Client: What are the target and the starting design, and how do they sit together?

Consultant: The target is a bacterial N-acetyltransferase: MIHPLADVQSQKIGEGTTIWQFCVVLKNAAIGKNCNINCQVFIENKVVIGDNVTIKPGVQIWDGITVEDDVFIGPNVTFTNDLFPKSKNQNFNLKETIIKKELQ

The starting design is a 73-residue minibinder: SSESPRPFFVDVEIDGEEVRIRIRSVVRLAKGESRSIVKNVRLEDGRSLLAIFRAKRIRDGYRVVLIGVYLVN

This is the structural model for those sequences.
Amino acid sequence: MIHPLADVQSQKIGEGTTIWQFCVVLKNAAIGKNCNINCQVFIENKVVIGDNVTIKPGVQIWDGITVEDDVFIGPNVTFTNDLFPKSKNQNFNLKETIIKKELQ
Amino acid sequence: SSESPRPFFVDVEIDGEEVRIRIRSVVRLAKGESRSIVKNVRLEDGRSLLAIFRAKRIRDGYRVVLIGVYLVN
């Protein structure tokens, strides 16, 4: 269900997904099945959201974000385009993993 | 749609604990291109976290770095 007061421009919305009032979903975004997109959520163009995702009110999902299946995003989560080093959380160690093409 | 990427595992350290995280998304990125991948992670003590990874296309595969963690209480 897409709430009448949502501005959903994308045609790539999975079956069983609900998008609540005052959401904006731009044209090229893809949203999977059985998601619950709470009110006042903004979803840009280069965004992929998987299946069974819950996004709480007021969250902004910027270009270049992929949300995996079964993810819950609380209202306290803020995404920024600057995900590197100026505001790094000292409680968590950054760890790099190299994934080779042959291991996919 | 019907074709899912093969899962891969990323080993990360959170508060001194090593955690193995399964990521199902495989992005086909142009060389040097990056995306952020958002995944929930469950710790041994039962806490759920939201983990944010940055994946970058490199010559022989992908470089994946944990860049952010939020508590999901």
């Amino acid at each position: 269900m897409i709430h009448p007061l949502a501005d959903v421009q994308s045609q790539k919305i999975g079956e069983g997904t609900t998008i609540w009032q005052f959401c904006v979903v731009l044209k090229n975004a893809a949203i999977g099945k059985n998601c619950n997109i709470n009110c006042q959520v903004f979803i840009e163009n280069k965004v992929v959201i998987g299946d069974n995702v819950t996004i709480k009110p007021g969250v902004q999902i910027w270009d270049g974000i992929t949300v995996e299946d079964d993810v819950f995003i609380g209202p306290n989560v803020t995404f920024t385009n600057d995900l590197f080093p100026k505001s790094k959380n000292q409680n968590f160690n950054l760890k790099e993993t190299i994934i080779k093409k042959e291991l996919q | 749609s019907s074709e899912s990427p093969r899962p891969f595992f990323v080993d990360v350290e959170i508060d001194g604990e090593e955690v193995r995280i399964r990521i199902r998304s495989v992005v086909r990125l142009a060389k040097g291109e990056s995306r952020s991948i958002v995944k929930n992670v469950r710790l041994e003590d039962g806490r759920s976290l939201l983990a944010i990874f940055r994946a970058k296309r490199i010559r022989d595969g992908y470089r994946v770095v944990l860049i952010g963690v939020y508590l999901v209480n």

All structures and binding changes here are computed predictions, not measurements. The binder's third strand pairs backbone to backbone with target G64, T66 and E68, while its fifth strand and the preceding loop pair with target T97, I99 and K101. Nonpolar binder side chains cover target I73, V77 and F79.

Client: Binder I37 rests against target E68, and binder L71 grazes target N76. Does I37H/L71R tend to improve or spoil binding?

Consultant: It tends to spoil predicted binding, so the start remains the working design. No reliable pose emerges. Both mutations make nonpolar side chains polar, but their effects cannot be separated.

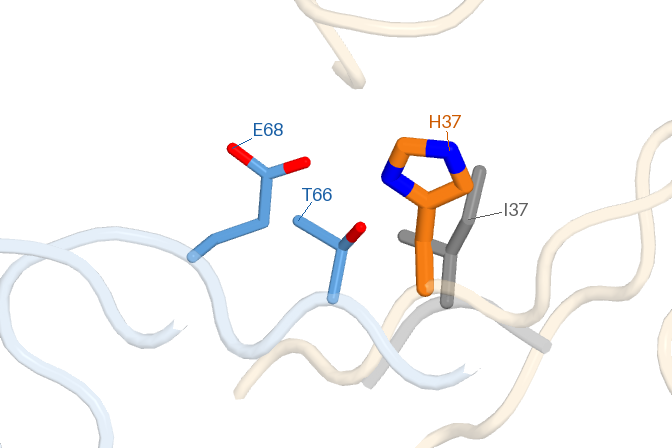
Binder I37H beside target T66 and E68, with the old side chain gray, the new one orange and target residues blue. Each close-up shows one of several predicted models, with close polar atoms joined by dashes; the description keeps to bonds found in a majority of the models.

Client: Binder E13 hydrogen-bonds to target N93, and binder N40 touches target V71 and bonds to the backbone of F72. True or false: E13K/N40Y changes binding very little.

Consultant: False; predicted binding deteriorates sharply, with no dependable pose. Reversing a charge and replacing a small amide with a bulky ring could each break a hydrogen bond.

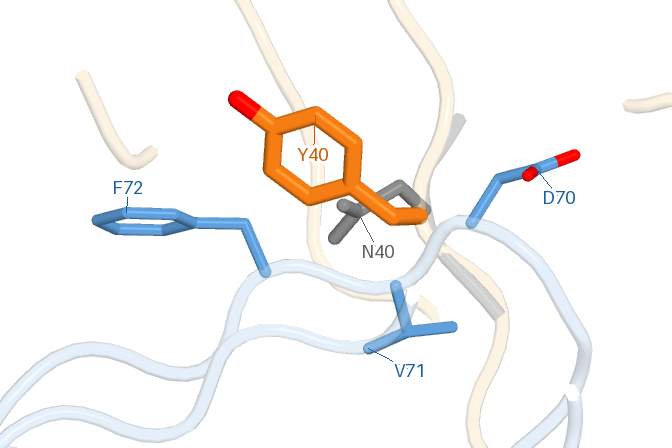
Binder N40Y beside target D70, V71 and F72.

Client: Binder S25 hydrogen-bonds to target E68 through backbone and side chain. Binder V38 pairs with target T66 and E68 and packs against V67 and F79. Will S25A/V38L engage the target more strongly?

Consultant: No, less strongly in the prediction, and the pose is uncertain. Alanine lacks serine's hydroxyl and leucine needs more room, but this variant cannot say which matters.

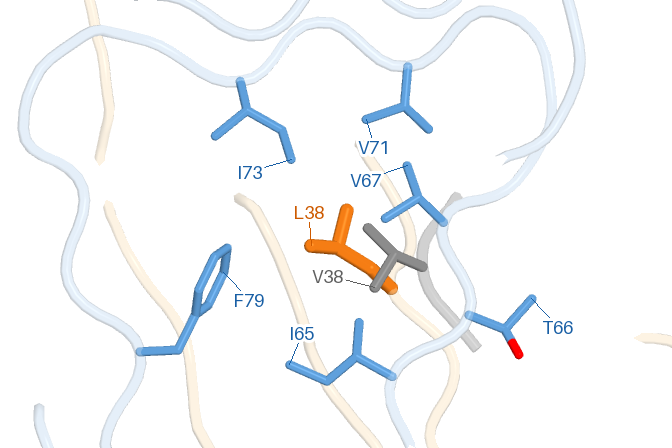
Binder V38L among target I65, V67, I73 and F79.

Client: Binder R6 brushes target Q104, binder K39 leans on target E68, and binder D60 pairs with the backbone of target K101. Is binding worse or better with R6Q/K39R/D60E?

Consultant: Most likely neither, by the prediction, so the working design stays. Binder Q6 has no stable contact, R39 adds a salt bridge to target E68, and E60 keeps the pairing, which presumably depends little on its side chain.

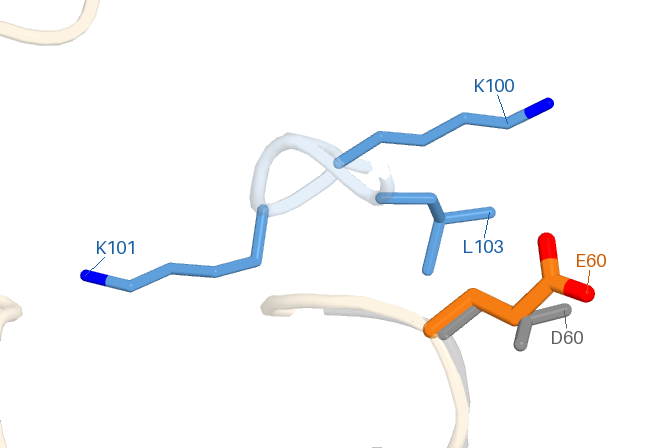
Binder D60E near target K100, K101 and L103.

Client: Binder R24 makes a backbone hydrogen bond to target E68. How does R24K look?

Consultant: Promising: predicted binding improves, and this becomes the working design. Lysine keeps that bond and adds a salt bridge to target D69. The charge is unchanged, so the shorter side chain may simply fit this acidic loop better.

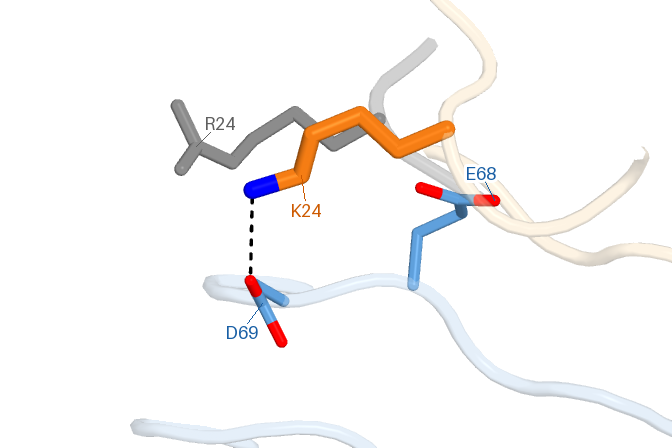
Binder R24K beside target E68 and D69.

Client: Binder N40 holds target V71 and F72. Binder Y70 lies on target V77 and bonds to the T78 backbone, while binder L71's backbone bonds to target N76. What would you expect from N40A/Y70I/L71F?

Consultant: Probably weaker binding, as modelled, so it is dropped. Binder A40 only grazes target V71, I70 packs against target F79, and F71 has no lasting contact. Losing the hydrogen bonds along this stretch probably outweighs a new one from binder D15 to target N91.

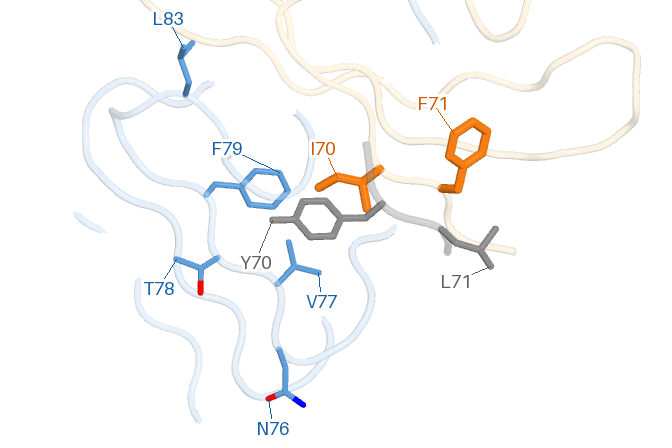
Binder Y70I and L71F near target N76, V77, T78 and F79.

Client: With K24 in place, binder S25 still bonds to target E68, and binder V38 still touches target V67 and F79. Does S25A/V38L improve or spoil binding here?

Consultant: It spoils predicted binding badly, again without a trustworthy pose, and is set aside. K24 apparently cannot offset the pair.

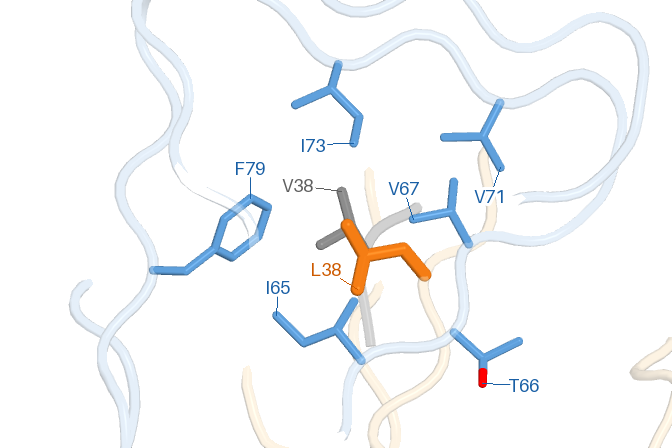
Binder V38L near target T66, V67, V71 and F79.

Client: Binder V38 sits on target V67 and F79, while binder G68 has no regular partner. True or false: V38L/G68D changes binding very little.

Consultant: False; predicted binding improves, and both mutations join the working design. Binder L38 keeps the strand pairing and also reaches target I65 and I73, plausibly filling the nonpolar patch better. Binder D68 only skims target K86 and F92, and binder K24's salt bridge disappears. This points to S25A in the earlier losses, though G68D could be compensating for leucine.

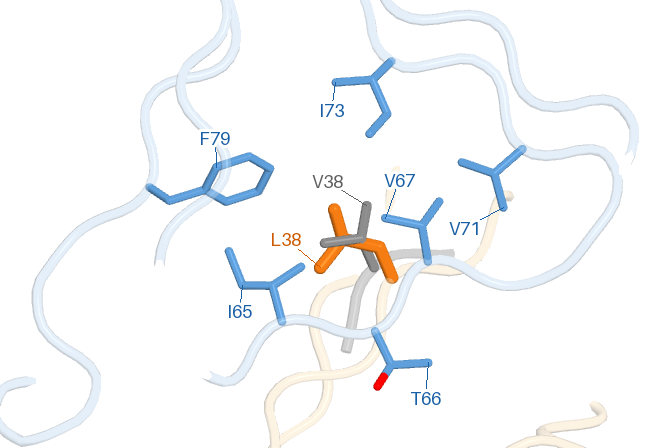
Binder V38L with target I65, V67, I73 and F79.

Client: Binder S4 grazes target Q104, and binder S36 pairs with target G64 and T66. Will S4P/S36N engage the target more strongly?

Consultant: No, about as strongly in the prediction, so neither is kept. Binder P4 has no steady partner, and N36 makes the same backbone bonds as serine, which may explain the lack of change.

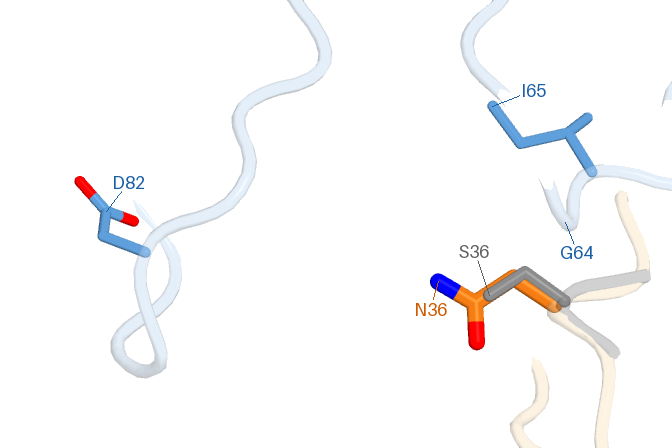
Binder S36N near target G64, I65 and D82.

Client: Binder S4 still only brushes target Q104. Is binding worse or better with S4Y?

Consultant: Worse, by the prediction, and it is discarded. Tyrosine finds no stable contact, while binder Y62 loses packing on target I99 and binder L71 its bond to target N76. Local contacts do not explain those distant losses.

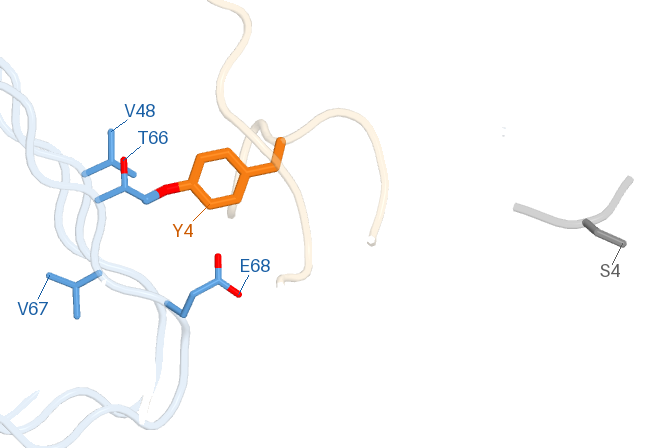
Binder S4Y with target V48, T66, V67 and E68, the old binder laid onto the new pose.

Client: Binder F9 lightly touches target I99, and binder I67 lightly touches target D82, F92 and L94. How does F9H/I67T look?

Consultant: Poor; predicted binding deteriorates, so the working design stands. Binder H9 skims target T97 and I99, and T67 skims target P85, F92 and L94. These largely nonpolar surroundings may suit polar replacements less well.

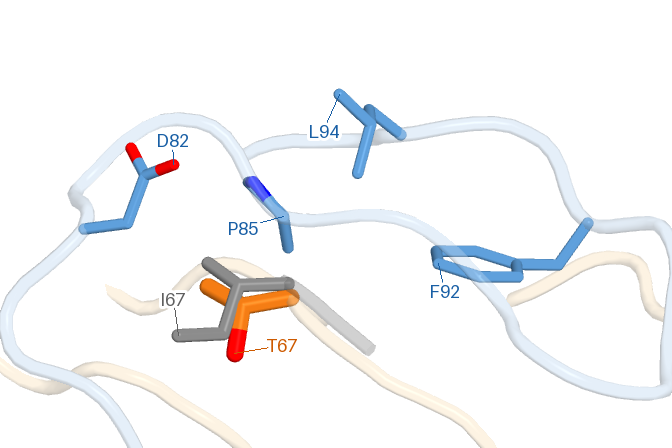
Binder I67T near target D82, P85, F92 and L94.

Client: Binder R35 bonds to target T66 and the backbones of K46 and I65, and rests on G64. Binder V64 pairs with target T97. What should R35E/V64A do to binding?

Consultant: Probably weaken it, according to the prediction, so it is not adopted. The pose shifts, binder E35 keeps only the bond to target T66, and A64 loses its pairing. Glutamate cannot donate hydrogen bonds to backbone carbonyls as arginine can, which may be part of the cost.

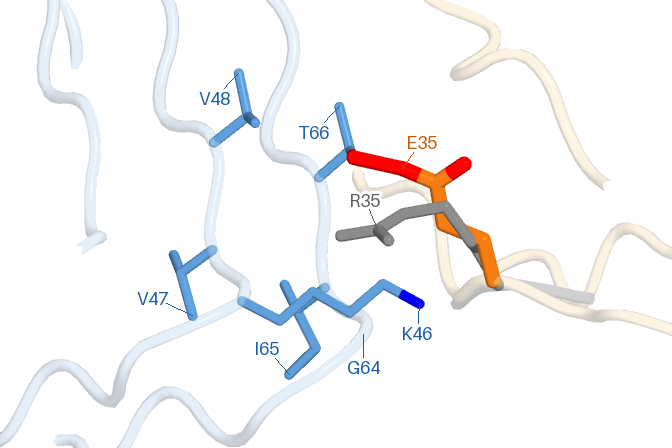
Binder R35E near target K46, G64, I65 and T66.

Client: Binder R6 now lies against target Q104, and binder R35 has those same bonds. Does R6L/R35E improve or spoil binding?

Consultant: It tends to spoil predicted binding, and is left behind. Binder L6 just reaches target E102, and E35 again holds only target T66. The repeated loss implicates R35E, although it never appears alone.

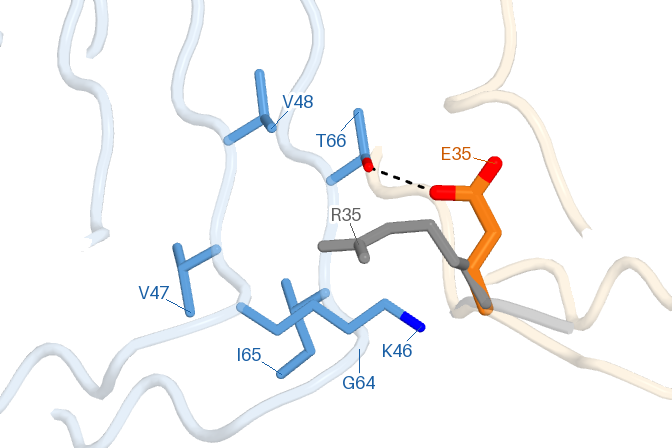
Binder R35E beside target K46, V47, I65 and T66.

Client: Binder E3 has no consistent target contact. True or false: E3Y changes binding very little.

Consultant: False; predicted binding deteriorates, and glutamate stays. Tyrosine makes no steady contact either, so the contacts offer no explanation.

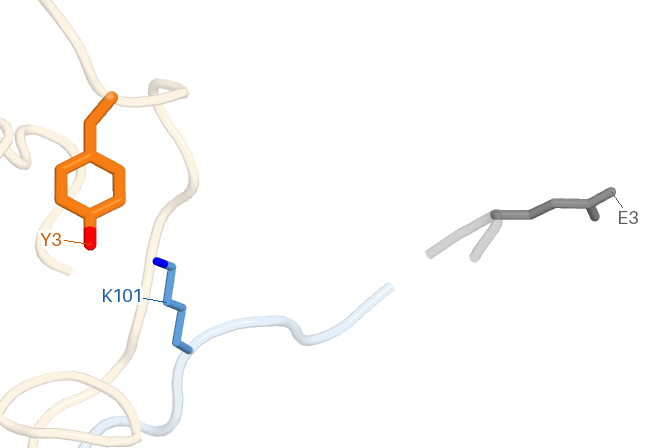
Binder E3Y with target K101, the old binder laid onto the new pose.

Client: Binder I23 grazes target E68, binder S36 pairs with target G64 and T66, and binder R54 grazes target G64. Will I23L/S36N/R54F engage the target more strongly?

Consultant: Yes, more strongly as modelled, and all three enter the working design. Binder L23 packs against target E68, and F54 against target F84. Binder N36 keeps its pairing, and now touches target L83 and bonds to its backbone. Covering this nonpolar loop plausibly helps. N36 lacked those contacts alongside S4P, so they may depend on its new neighbours.

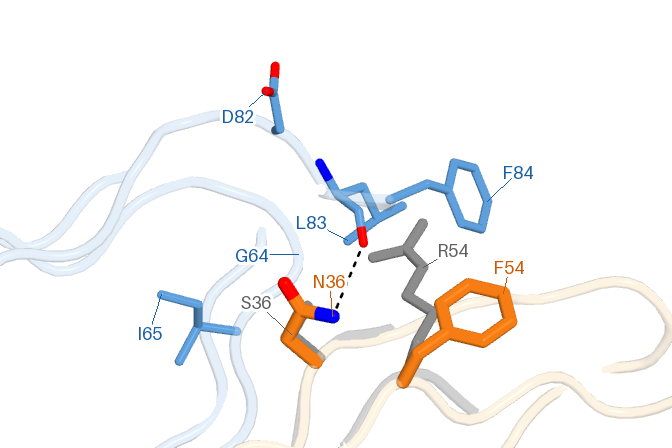
Binder S36N and R54F near target G64, D82, L83 and F84.

Client: Binder F9 brushes target I99. Binder Y62 pairs with target I99 and rests on K101. Is binding worse or better with F9P/Y62F?

Consultant: Better, most likely, by the prediction, so both are carried forward. Binder P9 still brushes target I99, and F62 keeps the pairing but no longer packs on target K101. Nothing in these contacts accounts for the gain.

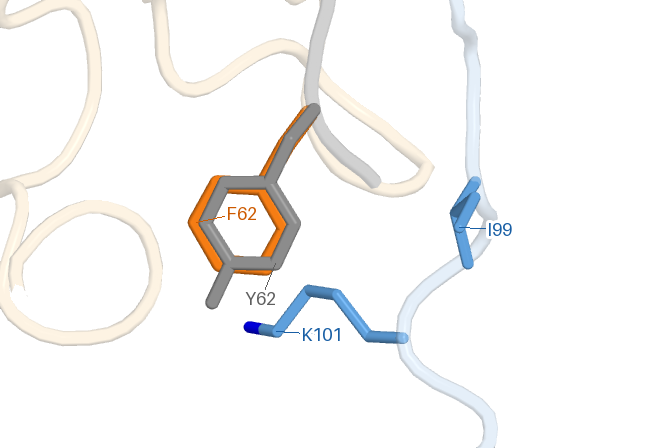
Binder Y62F beside target I99 and K101.

Client: Binder D11 grazes target T97, binder L23 presses on target E68, and binder L50 covers target I73 and F79. How does D11E/L23Q/L50M look?

Consultant: Very poor; predicted binding falls steeply, and the working design is retained. No credible pose forms. Polar glutamine or flexible methionine may disturb the leucines' packing, but no mutation is isolated.

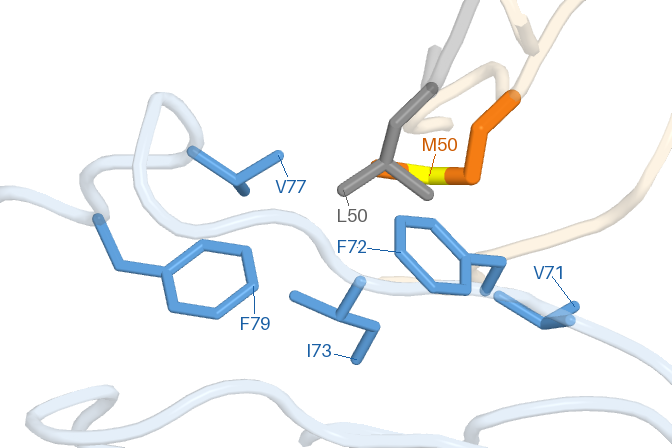
Binder L50M near target V71, I73, V77 and F79.

Client: Which design is best overall?

Consultant: The one carrying F9P/I23L/R24K/S36N/V38L/R54F/Y62F/G68D, with a confidently modelled interface and far better predicted binding than the start: SSESPRPFPVDVEIDGEEVRIRLKSVVRLAKGESRNILKNVRLEDGRSLLAIFFAKRIRDGFRVVLIDVYLVN

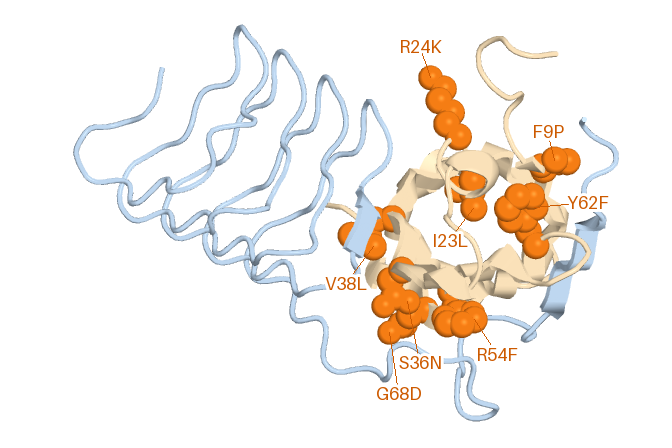
The final complex, with the target pale blue, the binder pale orange and side chains that differ from the start as orange spheres.

Client: What does this target want from a binder?

Consultant: The predictions favor keeping both backbone pairings: binder 36 and 38 against target G64, T66 and E68, and binder 60, 62 and 64 against target K101, I99 and T97. They favor nonpolar side chains at binder 38, 50 and 52 and tyrosine at 70 over the target's I73, V77 and F79 patch, with asparagine at 36 and phenylalanine at 54 against target L83 and F84.

Around target E68 and D69, they favor leucine at binder 23, a hydroxyl at 25 and lysine at 24, whose salt bridge reappears in the final design. Binder R35 and N40 supply hydrogen bonds to the target backbone.

They disfavor removing those donors, putting an acid at binder 35, making binder 23, 37 or 67 polar, and placing tyrosine at binder 3 or 4. Only R24K and those two tyrosines appear alone, so the other preferences are inferences from contacts and combined mutations.